A tryptophan on one helix marks this binding site on a sigma factor from Neglectibacter timonensis, amid hydrophobic side chains flanked by charged ones. The binder is a nanobody, and numbering runs sequentially along each chain. Every structure and outcome here comes from computation, with no assay behind it.

Target sequence: MVEKPKTAVLIQAARKGDRQAFTTLIGFYRQTLYATAMAITHNENNAMDAIQDTVLSMWEKLGSLKKPAYFKSWMTRILINRKLQVQVGHPAVENWGFR

Starting nanobody: QVQLQESGGGLVQAGGSLRLSCAASGNNSGPISSGWYRQAPGKERELVASILVVWFIRYADSVKGRFTISRDNAKNTVYLQMNSLKPEDTAVYYCAATVTKSRWKGRGKADRDIYWGQGTQVTVSS

The predicted pose of the binder on its target:
Amino acid sequence: MVEKPKTAVLIQAARKGDRQAFTTLIGFYRQTLYATAMAITHNENNAMDAIQDTVLSMWEKLGSLKKPAYFKSWMTRILINRKLQVQVGHPAVENWGFR
Amino acid sequence: QVQLQESGGGLVQAGGSLRLSCAASGNNSGPISSGWYRQAPGKERELVASILVVWFIRYADSVKGRFTISRDNAKNTVYLQMNSLKPEDTAVYYCAATVTKSRWKGRGKADRDIYWGQGTQVTVSS
Repeated sequence: MVEKPKTAVLIQAARKGDRQAFTTLIGFYRQTLYATAMAITHNENNAMDAIQDTVLSMWEKLGSLKKPAYFKSWMTRILINRKLQVQVGHPAVENWGFR
Repeated sequence: QVQLQESGGGLVQAGGSLRLSCAASGNNSGPISSGWYRQAPGKERELVASILVVWFIRYADSVKGRFTISRDNAKNTVYLQMNSLKPEDTAVYYCAATVTKSRWKGRGKADRDIYWGQGTQVTVSS
């Protein structure tokens, strides 16, 4: 997917803590996140868990993104790396809130 | 620190409706991931609905088609619209949210906290 100028503006706003900009940005990649997560996990519940971890990690790590043009590959790498860690010990969504 | 305050619970007859609200304070931007859980007497706490940013929504099978989760980012508030209520929906309903404490730990995981509200009682009479 080609990065558009609107995406770059949203990325910079999200880096400064603008959650609405981040929400809009994730909306642009919603289908990519779903398709990639399903391809890796082969299970919708596991895919949704991986997406949750990925989106939270993106929010935490957005400051490490060097250029907006790398956003899609950066996002995809986080998802792939999260799947590896999620399968080892990730809490399920239903266990997520009982700590 | 973040505090979650549930409201909107109460007593309602079967077939009725309630709207629960979960307002987040102490964090002007609000949580990215939120959910509603419930716990009936003698049962384990179970997920009712979750919402991630606004795009990724999940429901327990027992509430699909009757309950709707939504989020108002401007008010930092998550809602649960509960329609066609049944006596088996009777429980204490808890709001939960995940908040990250650090955005710049980059090479490792940032700290994540899970915050819970105090709970709001929903009682559905037959």

In the starting model, CDR1 places Ile32 against that tryptophan, target Trp59. CDR2 covers a largely hydrophobic patch that includes target Phe22, Ile26, Ile51 and Val55, and CDR3 reaches the acidic target residues Asp53 and Glu60. This design is the first lead.

Trial 1 changes Leu52 to Val in CDR2 and Thr100 to Tyr in CDR3, and predicted binding is on par with that of the current lead. The shorter Val52 keeps target Gln52 and Val55 but lets go of Ile51. Tyr100 leaves target Glu60 for Arg19 and Trp59, and the binder settles differently. Gains and losses may cancel, and neither mutation is kept.

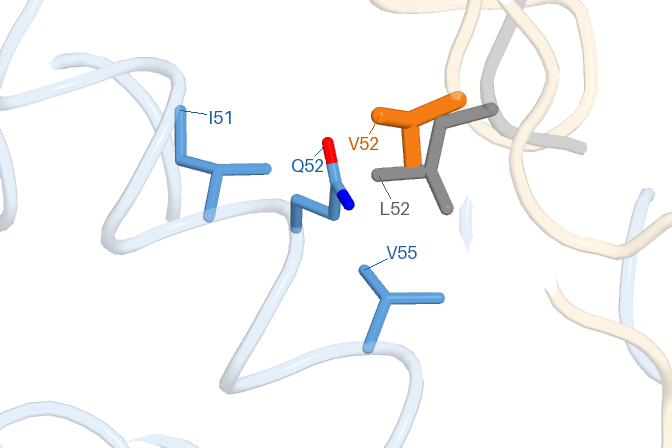
Leu52 to Val beside target Ile51, Gln52 and Val55, with the old side chain gray, the new one orange and target residues blue. Dashes in these pictures mark polar contacts in a single prediction; the text counts only contacts that most of the models share.

In trial 2, introducing Pro31 to Arg in CDR1 and Arg112 to Asp in CDR3 sharply decreases predicted affinity. The variant cannot be placed reliably on the target. Arg112 had formed salt bridges with target Asp53 and Glu60, which an aspartate would be expected to repel. Arg31 could also bring like charge near target Arg19, so either mutation may be responsible.

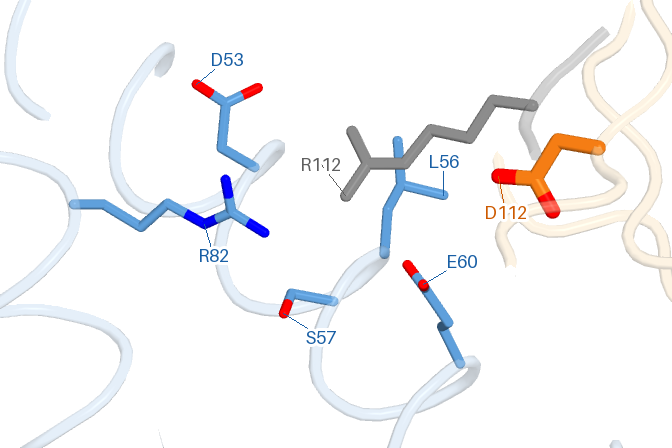
Arg112 to Asp, with target Asp53, Leu56, Ser57, Glu60 and Arg82.

If the binder takes on Leu52 to Phe and Phe56 to Tyr, as in trial 3, its engagement will likely be severely impaired. Phe52 trades target Ile51 for Leu56, while Tyr56 gains a hydrogen bond to the backbone of target Arg30 and loses Leu33. The binder moves, pulling Ile32 off target Phe22, Leu56 and Trp59. The extra bulk in CDR2 may be levering CDR1 out of place.

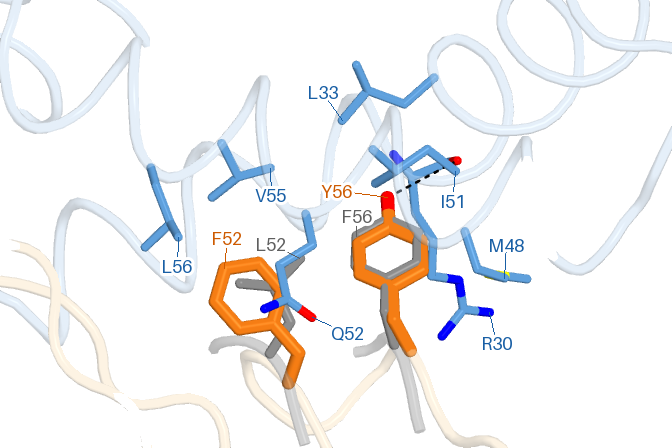
Phe56 to Tyr and Leu52 to Phe, with target Arg30, Leu33, Met48, Ile51, Gln52, Val55 and Leu56.

Trial 4 makes Val53 to Tyr and Arg58 to Gln, both in CDR2, and modelled binding worsens greatly. Tyr53 touches target Thr23 and Val55 but gives up Phe22 and Ile26. Neutral Gln58 hydrogen-bonds to target Asn45 in place of the salt bridge to Asp49. Again the binder slides and Ile32 loses its hydrophobic partners, though the two mutations' shares cannot be separated.

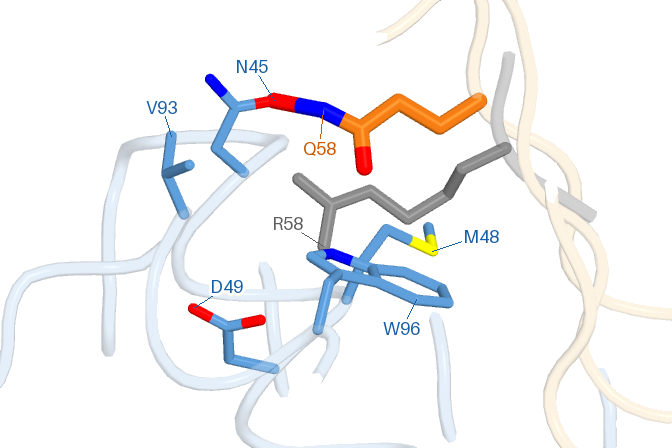
Arg58 to Gln, with target Asn45, Met48, Asp49, Val93 and Trp96.

The trial 5 variant, Ile32 to Val with Arg58 to Met, is expected to bind far less tightly than the current lead. It yields no trustworthy arrangement, leaving only the old contacts to reason from. Valine would fill less of the space among target Phe22, Leu56 and Trp59, and methionine has no charge to offer target Asp49.

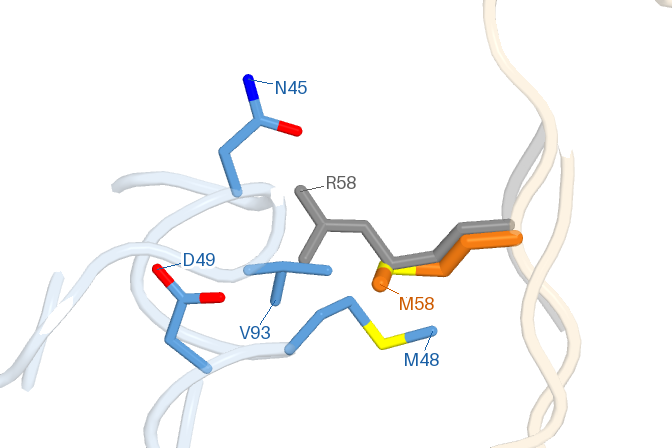
Arg58 to Met, with the variant laid onto the earlier pose near target Asn45, Met48, Asp49 and Val93.

After Leu52 to His and Arg103 to Phe in trial 6, predicted binding is much worse than that of the current lead. The binder's position is again uncertain. Histidine would set a polar ring by target Ile51 and Val55, and phenylalanine cannot make the hydrogen bond that Arg103 donates from CDR3 to the backbone of target Trp59. Either could be costly.

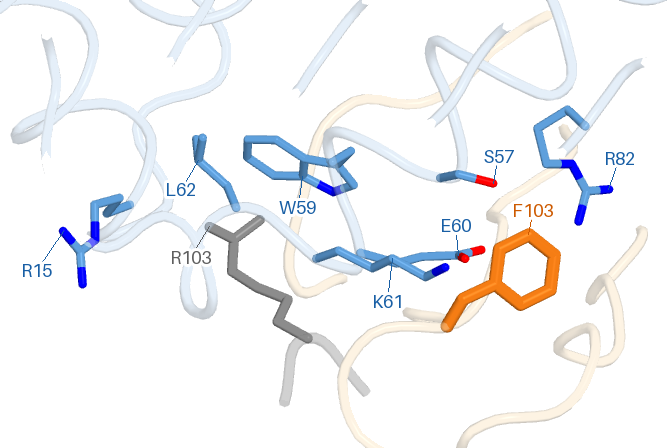
Arg103 to Phe, with the variant laid onto the earlier pose near target Arg15, Ser57, Trp59, Glu60, Lys61, Leu62 and Arg82.

Trial 7 introduces Ile32 to Phe and Arg103 to Ser, which greatly decreases computed affinity. Where isoleucine nestled among target Arg19, Phe22, Leu56 and Trp59, the rigid ring only grazes Arg19 and Leu56, suggesting a poor fit. Ser103 makes no lasting contact, so both positions lose their hold on target Trp59. The starting design remains the lead.

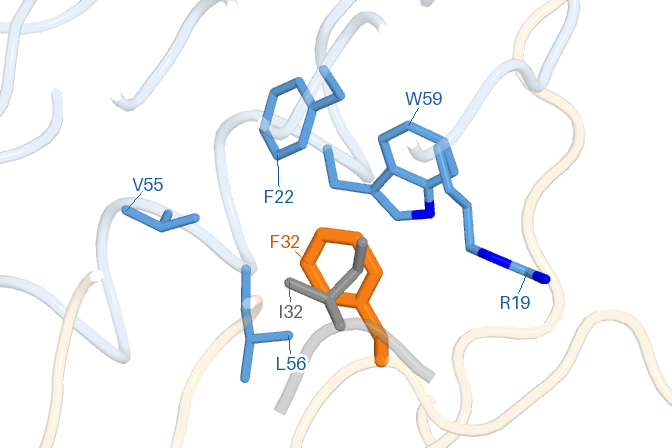
Ile32 to Phe, with target Arg19, Phe22, Val55, Leu56 and Trp59.

With Val53 to Thr and, in CDR3, Gly108 to Leu, trial 8 will likely preserve engagement. The more polar Thr53 gives up valine's hydrophobic contacts and just brushes target Thr23 and Val55. A new hydrogen bond from binder Ser33 to target Gln52 may compensate. Position 108 stays clear of the target before and after. The lead is unchanged.

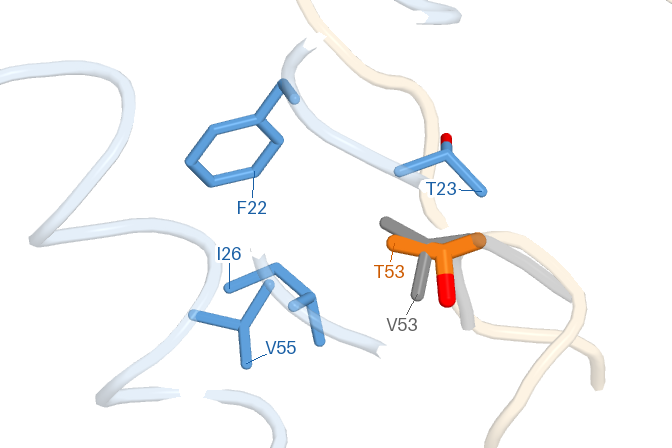
Val53 to Thr, with target Phe22, Thr23, Ile26 and Val55.

Trial 9 pairs Leu52 to Val with Val53 to Leu, and predicted binding improves. Val52 again releases target Ile51, while the longer Leu53 keeps target Phe22, Thr23 and Ile26 and adds Val55. Binder Phe56 gains target Ile26, and both it and Arg58 leave Met48. Moving bulk between neighbors plausibly suits this hydrophobic patch, though neither mutation is tested alone. Both enter the current lead.

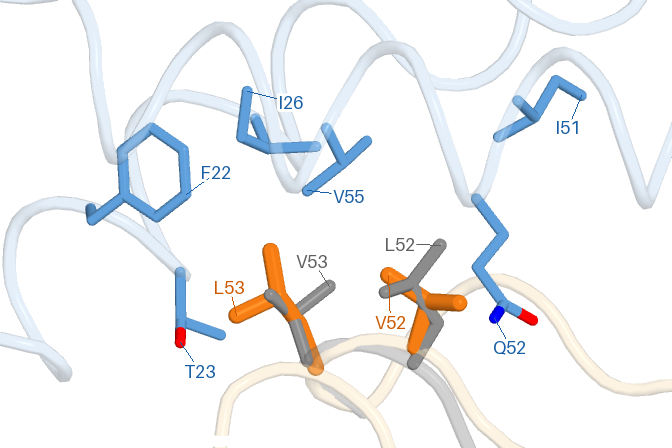
Val53 to Leu and Leu52 to Val, with target Phe22, Thr23, Ile26, Ile51, Gln52 and Val55.

The trial 10 variant, Lys101 to Arg and Ser102 to Ile in CDR3, should bind about as well as the current lead. Neither original residue holds the target consistently. Ile102 now rests against target Trp59 and Arg101 skims Glu60, but binder Ala110 leaves Glu60 and Asn73 loses its hydrogen bond to target Gln20. The exchange looks even and is not kept.

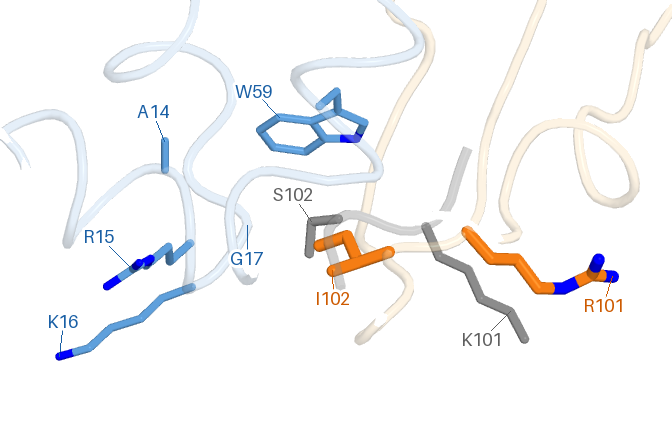
Ser102 to Ile and Lys101 to Arg, with target Ala14, Arg15, Lys16, Gly17 and Trp59.

In trial 11, predicted binding after Ser33 to Lys in CDR1 and Arg58 to Lys is better than that of the current lead. Ser33 touched target Gln52, whereas lysine's long chain reaches Leu56 and Trp96. Arg58, by now bonded to the backbone of target Asn45, gives way to a lysine that restores the salt bridge with Asp49. Added burial and charge pairing may both help, and both mutations carry forward.

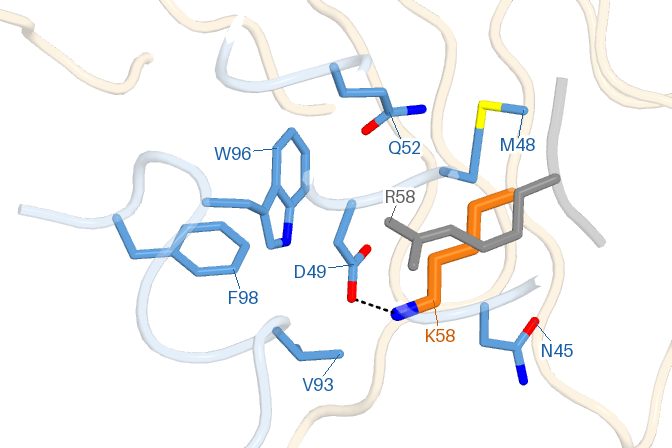
Arg58 to Lys, with target Asn45, Met48, Asp49, Gln52, Val93, Trp96 and Phe98.

Introducing Ser29 to Trp in CDR1 and Trp55 to Asn in CDR2, in trial 12, decreases predicted affinity. Trp29 exchanges a backbone hydrogen bond to target Arg19 for contact with Trp59. The broad ring of Trp55 had covered target Thr23, Gly27 and Arg30, and the small asparagine scarcely reaches Arg30. That lost cover is a plausible cause, although binder Asn73 also drops its hydrogen bonds to target Gln20 and Thr23.

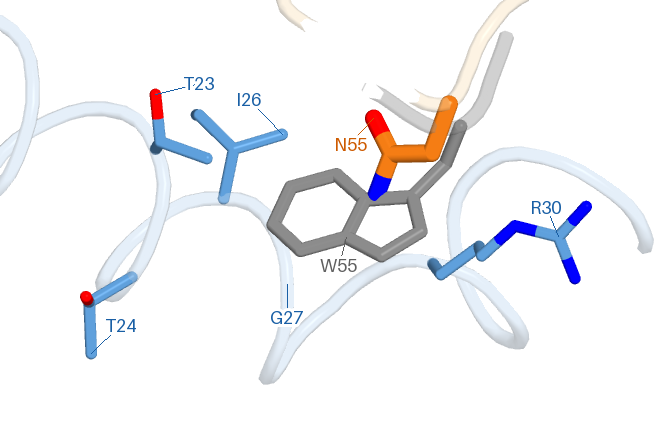
Trp55 to Asn, with target Thr23, Thr24, Ile26, Gly27 and Arg30.

If the binder takes on Leu53 to Ile and Gly108 to Lys, as in trial 13, engagement will likely be preserved. Isoleucine meets the same target residues as leucine, Phe22, Thr23, Ile26 and Val55, as might be expected of an isomer. Position 108 still finds no partner. The current lead stands.

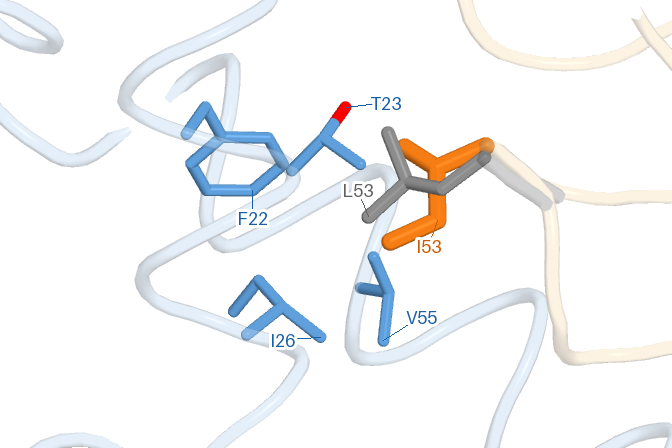
Leu53 to Ile, with target Phe22, Thr23, Ile26 and Val55.

Trial 14 makes Leu53 to Tyr and, in CDR3, Ala110 to Asn, and modelled binding holds. Tyr53 loses target Phe22 but keeps Ile26 and Val55 and hydrogen-bonds to Thr23, while binder Pro31 picks up Phe22. Asn110 drifts off target Glu60. Tyrosine is thus tolerated here, suggesting that the drop in trial 4 involved Gln58 or the earlier surroundings. Neither mutation is kept.

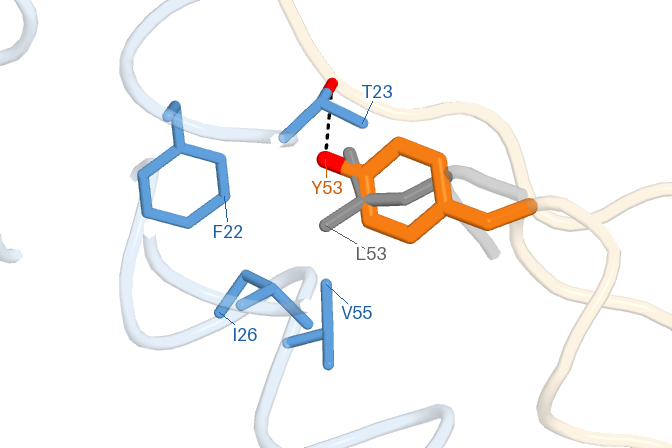
Leu53 to Tyr, with target Phe22, Thr23, Ile26 and Val55.

The trial 15 variant, Pro31 to Ile with Phe56 to Asp, is expected to bind less tightly than the current lead. Ile31 retains proline's backbone hydrogen bond to target Arg19. Phe56 had lain among target Ile26, Arg30, Leu33, Met48, Ile51 and Val55, and Asp56 holds none of them. A small charged group is probably a poor match for so oily a surface.

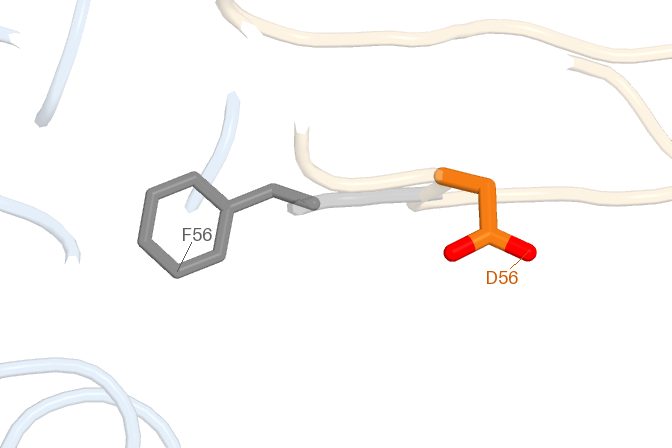
Phe56 to Asp, with the old binder laid onto the new pose and no target residue close enough to draw.

Trial 16 combines Pro31 to Ile with Ile57 to Ala in CDR2, and predicted binding is better than that of the current lead. Position 31 keeps its backbone bond to target Arg19, and position 57 only skims target Met48 and Gln52 either way, so these contacts do not explain the gain. The loops may settle better, since binder Ile32 regains target Phe22. Ile31's presence here also points to Asp56 as the trouble in trial 15. Both mutations are kept.

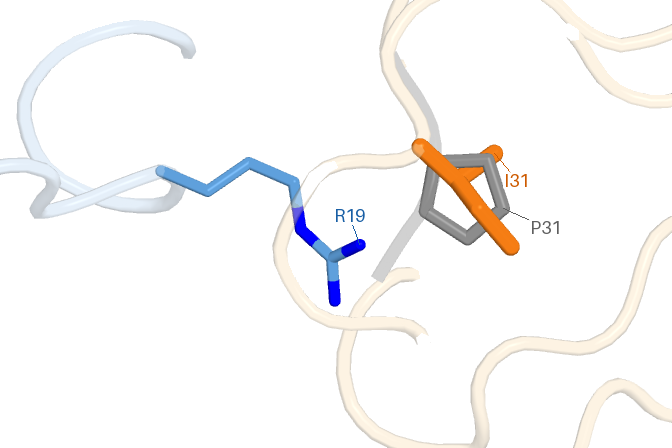
Pro31 to Ile, with target Arg19.

In trial 17, introducing Ser29 to Asn and Ser50 to Thr leaves predicted affinity essentially unchanged. Position 29 goes from grazing target Arg19 to hydrogen-bonding with the backbone of Gly17. Thr50 retains a hydroxyl and serine's hydrogen bonds to target Gln52, while binder Lys33 slips off that glutamine. The current lead stays.

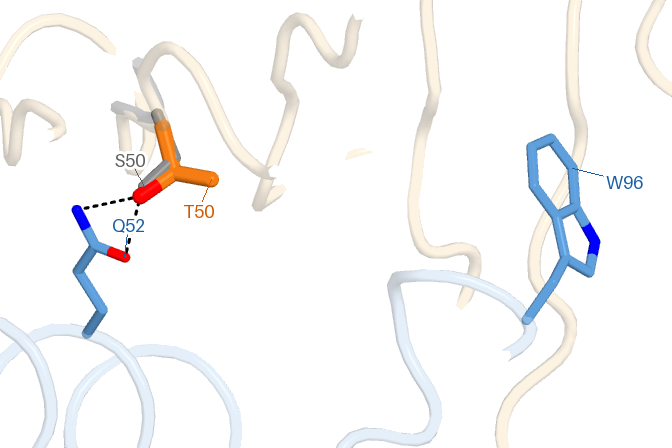
Ser50 to Thr, with target Gln52 and Trp96.

The best design is the one from trial 16, carrying Pro31 to Ile, Ser33 to Lys, Leu52 to Val, Val53 to Leu, Ile57 to Ala and Arg58 to Lys. It is predicted to bind far better than the start, with a confidently modelled interface.

Final nanobody: QVQLQESGGGLVQAGGSLRLSCAASGNNSGIIKSGWYRQAPGKERELVASIVLVWFAKYADSVKGRFTISRDNAKNTVYLQMNSLKPEDTAVYYCAATVTKSRWKGRGKADRDIYWGQGTQVTVSS

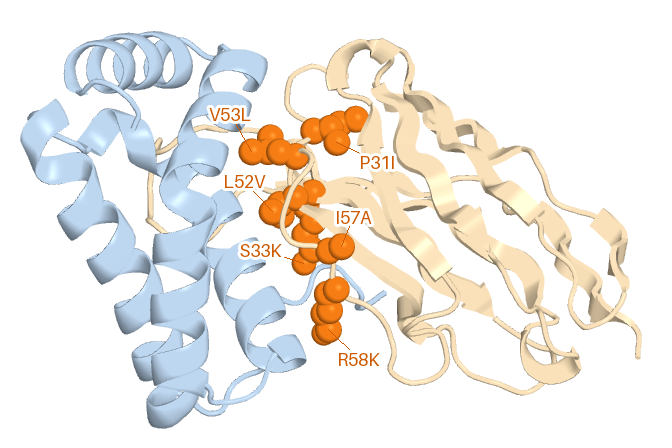
The final complex, with the target pale blue, the binder pale orange and side chains that differ from the start as orange spheres.

The predictions favor a well-fitted hydrophobic center, although paired mutations make each position's role an inference. Binder Ile32 suits the space among target Phe22, Leu56 and Trp59. Small Val52 works beside Leu53, where isoleucine and tyrosine are also tolerated. Aromatic Trp55 covers target Ile26, Gly27 and Arg30, and Phe56 lies against target Leu33, Met48 and Ile51.

Around that center, the predictions favor long, positive side chains: binder Lys58 for target Asp49, Arg112 for Asp53 and Glu60, Arg103 for the backbone at Trp59, and Lys33 reaching Leu56 and Trp96. Binder positions 31 and 57 do well as isoleucine and alanine, and position 108 appears indifferent. The changes to avoid are those seen in designs predicted to bind less well: resizing Ile32, a ring at 52, small polar residues at 55 or 56, a neutral residue at 58 or 103, and an acid at 112.